The target is bacteriohemerythrin, with the sequence: MFVWKNEYEIGIEKIDNEHKKIFEIANKGYQLLENDFYVDKYDKILDIIDELKEYAQFHFSEEEDYLASIGYKKLFTHKMQHDYFIEKVSNINFKEVDANQDQYIIGILDFIVKWIKEHILDKDKEYVGDK

The starting antibody Fv, numbered sequentially along each chain, is: VH: QVQLVQSGAEVKKPGASVKVSCKASGYTFTDYYMNWVRQAPRQGLEWMGMIDPKDGETRYAQKFKDRVTMTRDTSTSTVYMELSSLRSEDTAVYYCARDLIRKGPNTGLRYWGQGTLVTVSS VL: DIVMTQTPLSLSVTPGQPASISCRSSESLLSNERSNLLYWYLHKPGQPPQLLIYLAKRQLSGVPDRFSGSGSGTDFTLKISRVEAEDVGVYYCMQTLQVPHTFGGGTKVEIK

All structures and binding effects described here are computed predictions that only experiments could confirm.

The first step swaps heavy Arg102 to Lys, and computed binding goes down sharply. In the starting design, this CDR-H3 arginine forms salt bridges with target Glu64 and Asp83, lies against Glu64 and Lys79, and hydrogen-bonds to the Lys79 backbone. The lysine variant cannot be placed reliably on the target. Lysine keeps the positive charge, so the site probably depends on arginine's broad guanidinium group, which can engage several partners at once.

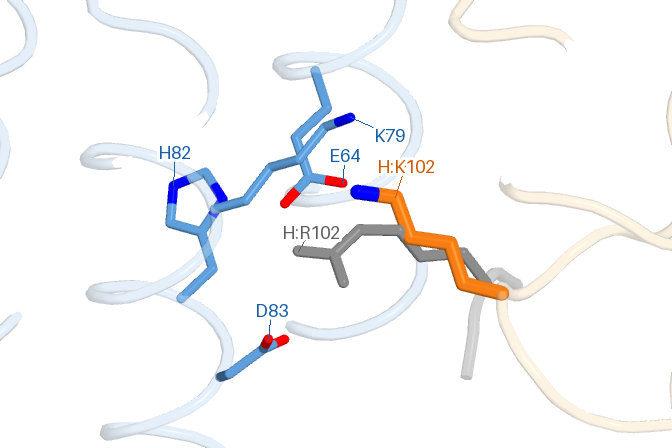
Heavy Arg102 to Lys is overlaid on the earlier pose, with the old side chain gray, the new one orange, and target Glu64, Lys79, His82 and Asp83 blue. Throughout, dashed lines are the polar contacts of just the one model drawn; the text follows the consensus of the predictions, so the two can differ.

The second step changes heavy Arg102 to Gln, which is predicted to be very damaging. Glutamine can donate hydrogen bonds, but it is shorter and neutral, and no dependable binding mode emerges. Polarity alone appears insufficient to replace the salt bridges to target Glu64 and Asp83.

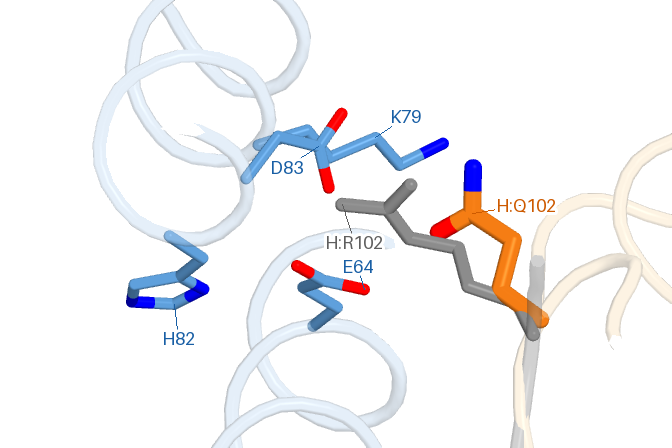
Heavy Arg102 to Gln is overlaid on the earlier pose beside target Glu64, Lys79, His82 and Asp83.

When heavy Arg98 is swapped to Tyr, the modelled interaction gets much weaker. From the base of CDR-H3, the arginine makes a salt bridge with target Asp65 and a hydrogen bond with target Ser61. The variant's position on the target is uncertain, but a rigid, uncharged ring is plausibly a poor substitute next to an aspartate.

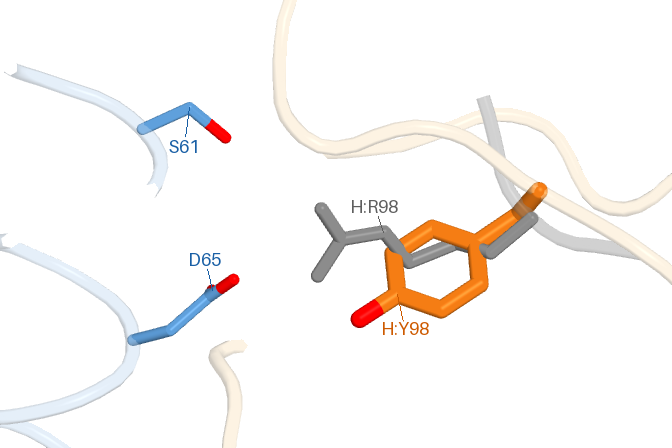
Heavy Arg98 to Tyr is superimposed on the earlier pose with target Ser61 and Asp65.

Swapping heavy Asp55 to Asn in CDR-H2 leaves computed binding about the same. Neither residue makes a lasting contact with the target, which may be why removing the charge matters little. Elsewhere, heavy Arg102 loses its close packing against target Glu64 at no evident cost. The swap is not carried forward.

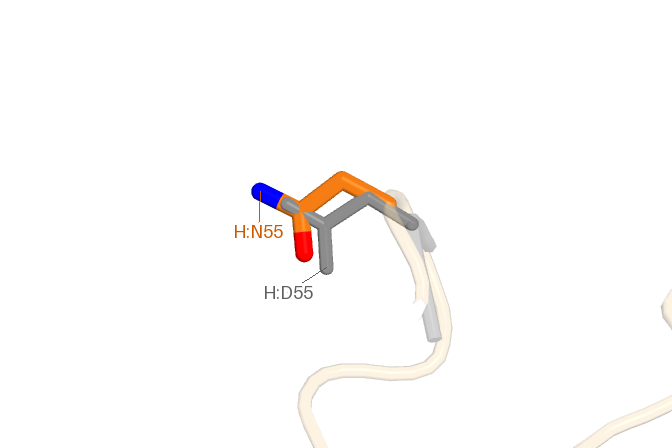
Heavy Asp55 to Asn is shown with no target residue near enough to draw.

With heavy Arg102 changed to Ser, the design is predicted to bind far worse. No convincing complex forms in the model, and serine is presumably too short to span target Glu64 and Asp83. A charged, a long polar and a small polar replacement have all fared badly, suggesting that this position needs arginine's reach, shape and charge together.

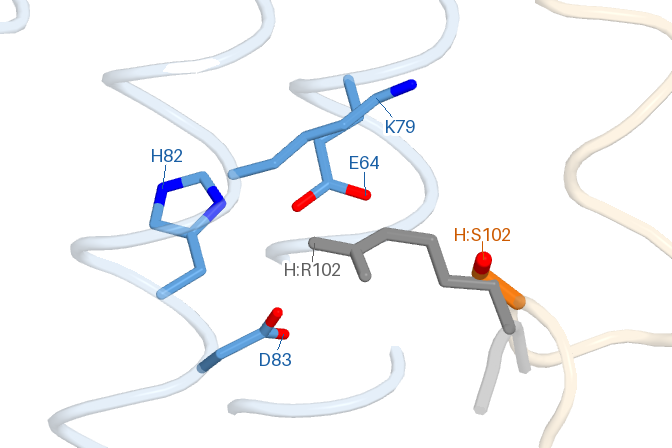
Heavy Arg102 to Ser is laid onto the earlier pose near target Glu64, Lys79, His82 and Asp83.

The next step swaps heavy Gly26 to Trp in CDR-H1, and computed binding goes up substantially. Glycine only grazes target Asp65, Ala68 and Ser69, whereas tryptophan rests against Ser69. Adding a side chain may fill space at the edge of the interface, and replacing glycine may also steady the loop. The gain comes despite the loss of the hydrogen bond from heavy Arg98 to target Ser61. This variant replaces the starting sequence as the best design so far.

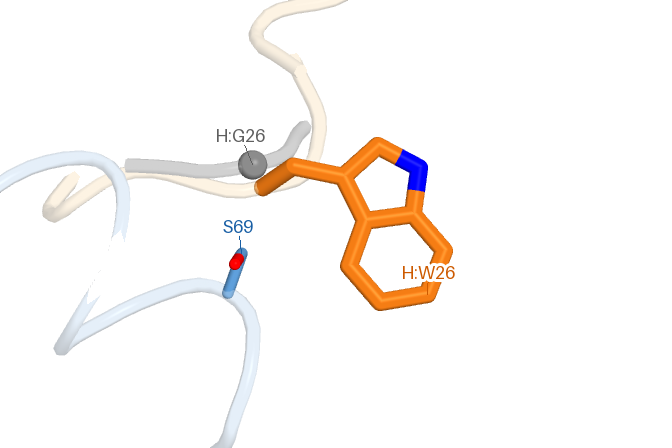
Heavy Gly26 to Trp is shown beside target Ser69.

On that background, light Glu33 to Arg in CDR-L1 is predicted to be tolerated, with no clear change in binding. The glutamate forms a salt bridge with target Lys53, while the arginine only brushes Lys53 and Ser90. Since even reversing the charge has little effect, this bridge probably contributes little overall. Light Glu33 is retained.

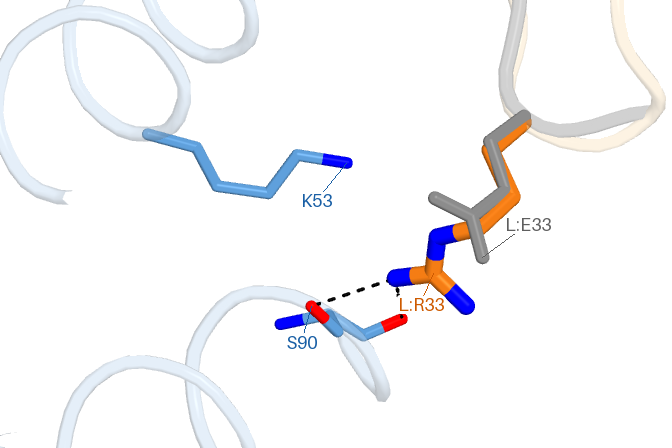
Light Glu33 to Arg is shown with target Lys53 and Ser90.

Changing heavy Lys103 to Gly in CDR-H3 makes the modelled interaction stronger. The lysine formed a salt bridge with target Asp83 at the start, but it hardly reaches that residue in the best design so far, and glycine makes no persistent contact. Elsewhere, light Tyr54 gains a hydrogen bond to the backbone of target Glu54, while salt bridges from light Lys57 to target Asp47 and from light Arg58 to target Glu51 disappear. These contacts do not clearly explain the gain, although glycine might let the loop settle more comfortably. The swap joins heavy Trp26 in the best design so far.

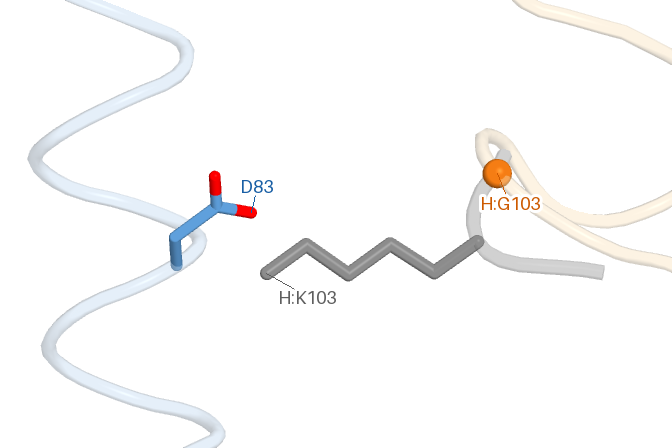
Heavy Lys103 to Gly is shown with target Asp83.

Heavy Tyr111 to Lys, at the end of CDR-H3, is predicted to be highly damaging. The tyrosine hydrogen-bonds to target Glu62, and the lysine variant has no well-defined bound arrangement. Lysine could in principle pair with a glutamate, so the result suggests that the ring's shape, or its placement of the hydroxyl, matters more here than an opposite charge.

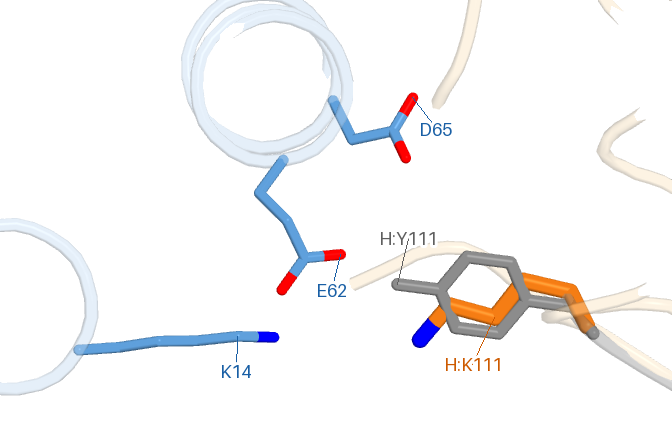
Heavy Tyr111 to Lys is overlaid on the earlier pose with target Lys14, Glu62 and Asp65.

After light Ser61 is swapped to Arg in CDR-L2, computed binding drops steeply. In the best design so far, the serine hydrogen-bonds to target Glu18 and nestles against Glu18 and Phe58. The variant cannot be positioned with confidence. A long arginine may crowd a spot suited to a small residue, and its charge may be unwelcome near target Lys14.

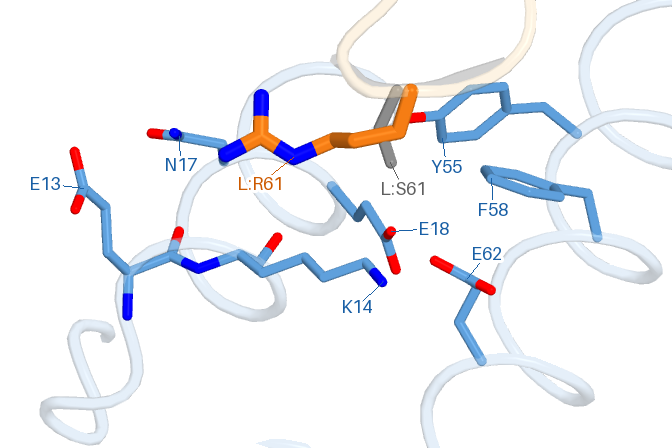
Light Ser61 to Arg is laid onto the earlier pose among target residues including Lys14, Glu18, Tyr55, Phe58 and Glu62.

The following step changes heavy Trp26 to Asn, and the modelled interaction is essentially unchanged. Asparagine lies against target Ser69, as tryptophan does. The earlier gain at this position therefore seems to come from having a side chain in place of glycine, with no particular need for a large aromatic ring. The best design so far keeps tryptophan.

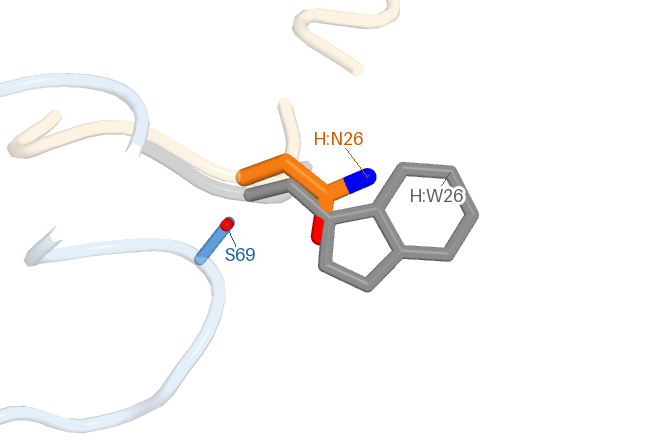
Heavy Trp26 to Asn is shown next to target Ser69.

A swap of heavy Arg98 to Asn gives a design predicted to bind much worse. By this stage the arginine's remaining contact is its salt bridge with target Asp65, and the asparagine variant yields no trustworthy complex. Both a large and a small neutral replacement are costly, which points to the charge pair as the likely requirement.

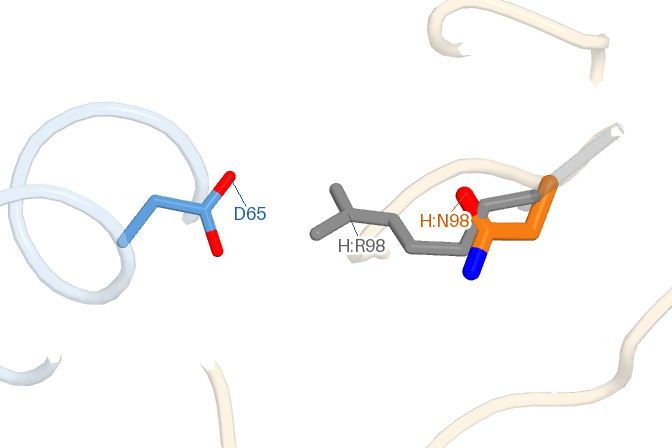
Heavy Arg98 to Asn is superimposed on the earlier pose beside target Asp65.

With light Arg58 swapped to Lys in CDR-L2, the modelled interaction becomes far weaker. The arginine lies along target Glu51 and Glu54 and forms a salt bridge with Glu54. How the lysine variant would sit is unresolved. As at heavy position 102, conserving the charge is not enough, perhaps because the flat guanidinium group packs and shares hydrogen bonds in ways that lysine's amine cannot.

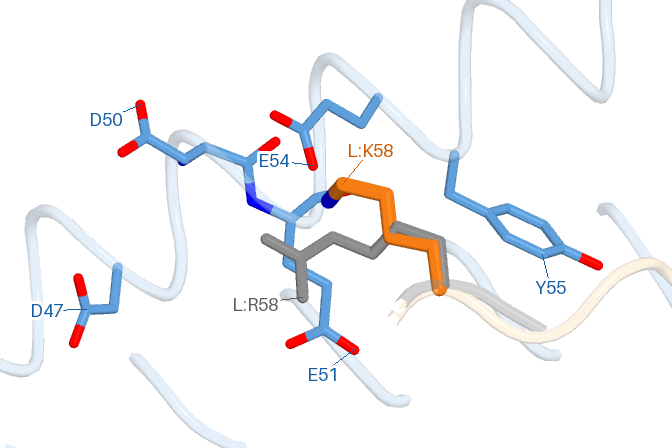
Light Arg58 to Lys is overlaid on the earlier pose with target Asp47, Asp50, Glu51, Glu54 and Tyr55.

Changing heavy Lys54 to Glu in CDR-H2 sends computed binding down by a large margin. The lysine has no stable contact with the target and the variant has no reliable placement, so direct contacts do not explain the result. Longer-range repulsion from the largely acidic target surface is one possibility, though removing a negative charge at neighboring heavy Asp55 brought no benefit.

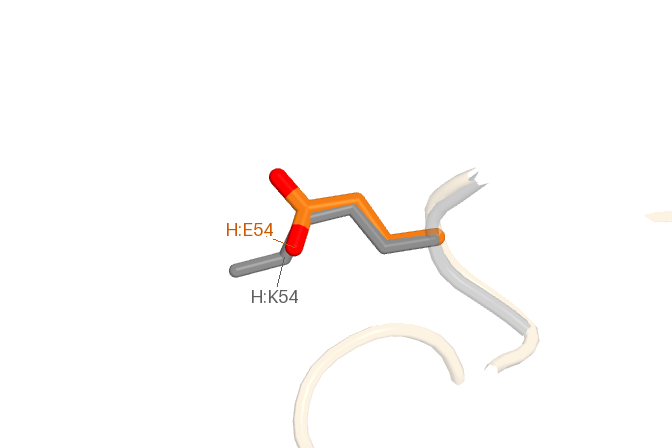
Heavy Lys54 to Glu is laid onto the earlier pose, with no target residue close enough to appear.

Light Arg58 to Ser is predicted to be severely damaging. Serine has neither the charge to pair with target Glu54 nor the length to lie along Glu51 and Glu54, and the model settles on no clear binding mode. Together with the lysine result, this suggests that the acidic patch favors arginine specifically.

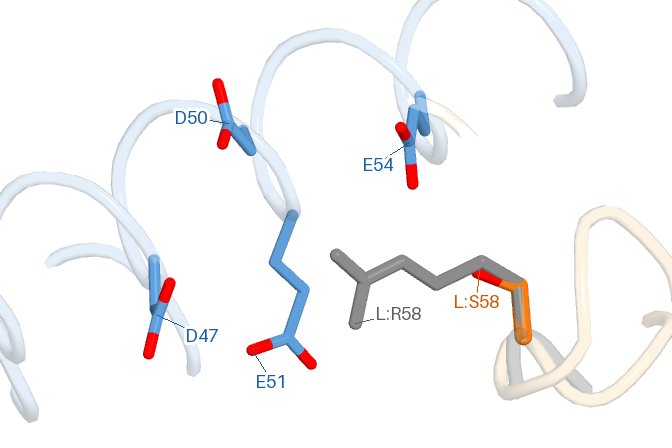
Light Arg58 to Ser is superimposed on the earlier pose near target Asp47, Asp50, Glu51 and Glu54.

When heavy Arg110 is swapped to Tyr in CDR-H3, computed binding stays roughly level. The arginine forms a salt bridge with target Glu62 but also sits near the like charge of target Lys14. Tyrosine hydrogen-bonds to Glu62 and rests against Phe58 and Glu62. Salt bridges also return between light Lys57 and target Asp47, and between light Arg58 and target Asp47 and Glu51. The new contacts and the relief of repulsion may balance the lost charge pair. The swap is not adopted.

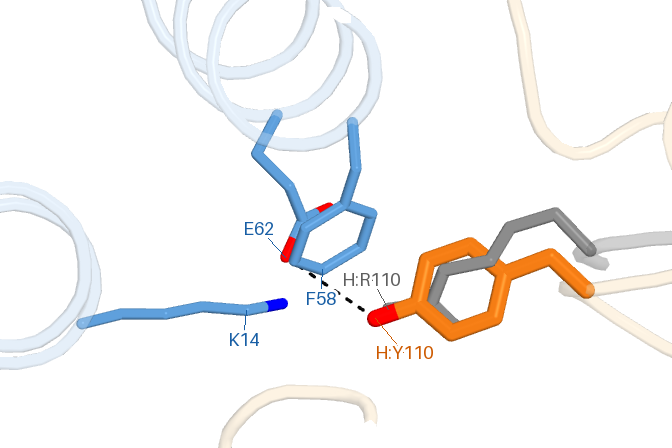
Heavy Arg110 to Tyr is shown with target Lys14, Phe58 and Glu62.

The best design overall carries heavy Gly26 to Trp and heavy Lys103 to Gly. It is predicted to bind far better than the starting design, with moderate confidence in the modelled interface.

Its sequence is: VH: QVQLVQSGAEVKKPGASVKVSCKASWYTFTDYYMNWVRQAPRQGLEWMGMIDPKDGETRYAQKFKDRVTMTRDTSTSTVYMELSSLRSEDTAVYYCARDLIRGGPNTGLRYWGQGTLVTVSS VL: DIVMTQTPLSLSVTPGQPASISCRSSESLLSNERSNLLYWYLHKPGQPPQLLIYLAKRQLSGVPDRFSGSGSGTDFTLKISRVEAEDVGVYYCMQTLQVPHTFGGGTKVEIK

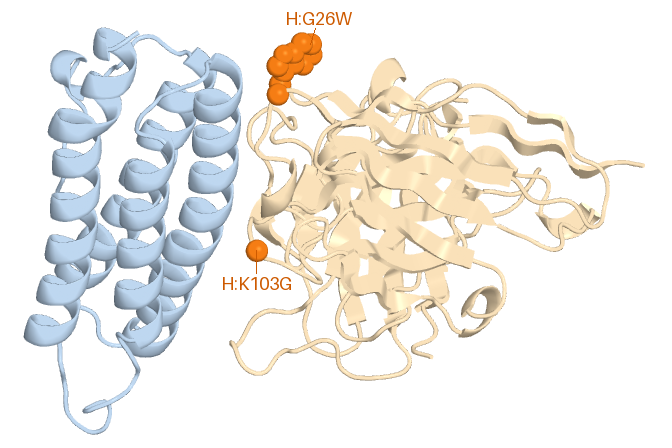
The whole final complex is shown with the target pale blue, the binder pale orange, and the side chains that differ from the start as orange spheres.

On this helical, largely acidic face of the target, the predictions favor well-placed arginines: heavy Arg102 between target Glu64 and Asp83, heavy Arg98 at target Asp65, and light Arg58 along target Glu51 and Glu54. They also favor tyrosine at heavy 111, hydrogen-bonded to target Glu62, and a small polar residue at light 61, beside target Glu18 and Phe58. Heavy Leu100, light Tyr54 and light Leu60 also cover Phe58, although no swap tests their contribution.

Computed binding benefits from a side chain at heavy 26 that reaches target Ser69, with tryptophan and asparagine serving about equally, and from glycine over lysine at heavy 103. There is some latitude at heavy 55, heavy 110 and light 33. The predictions argue against replacing the key arginines, even with lysine at heavy 102 or light 58, and against glutamate at heavy 54. They also discourage adding positive charge simply because the target is acidic, since at heavy 111 and light 61 the fit of the side chain appears to matter more.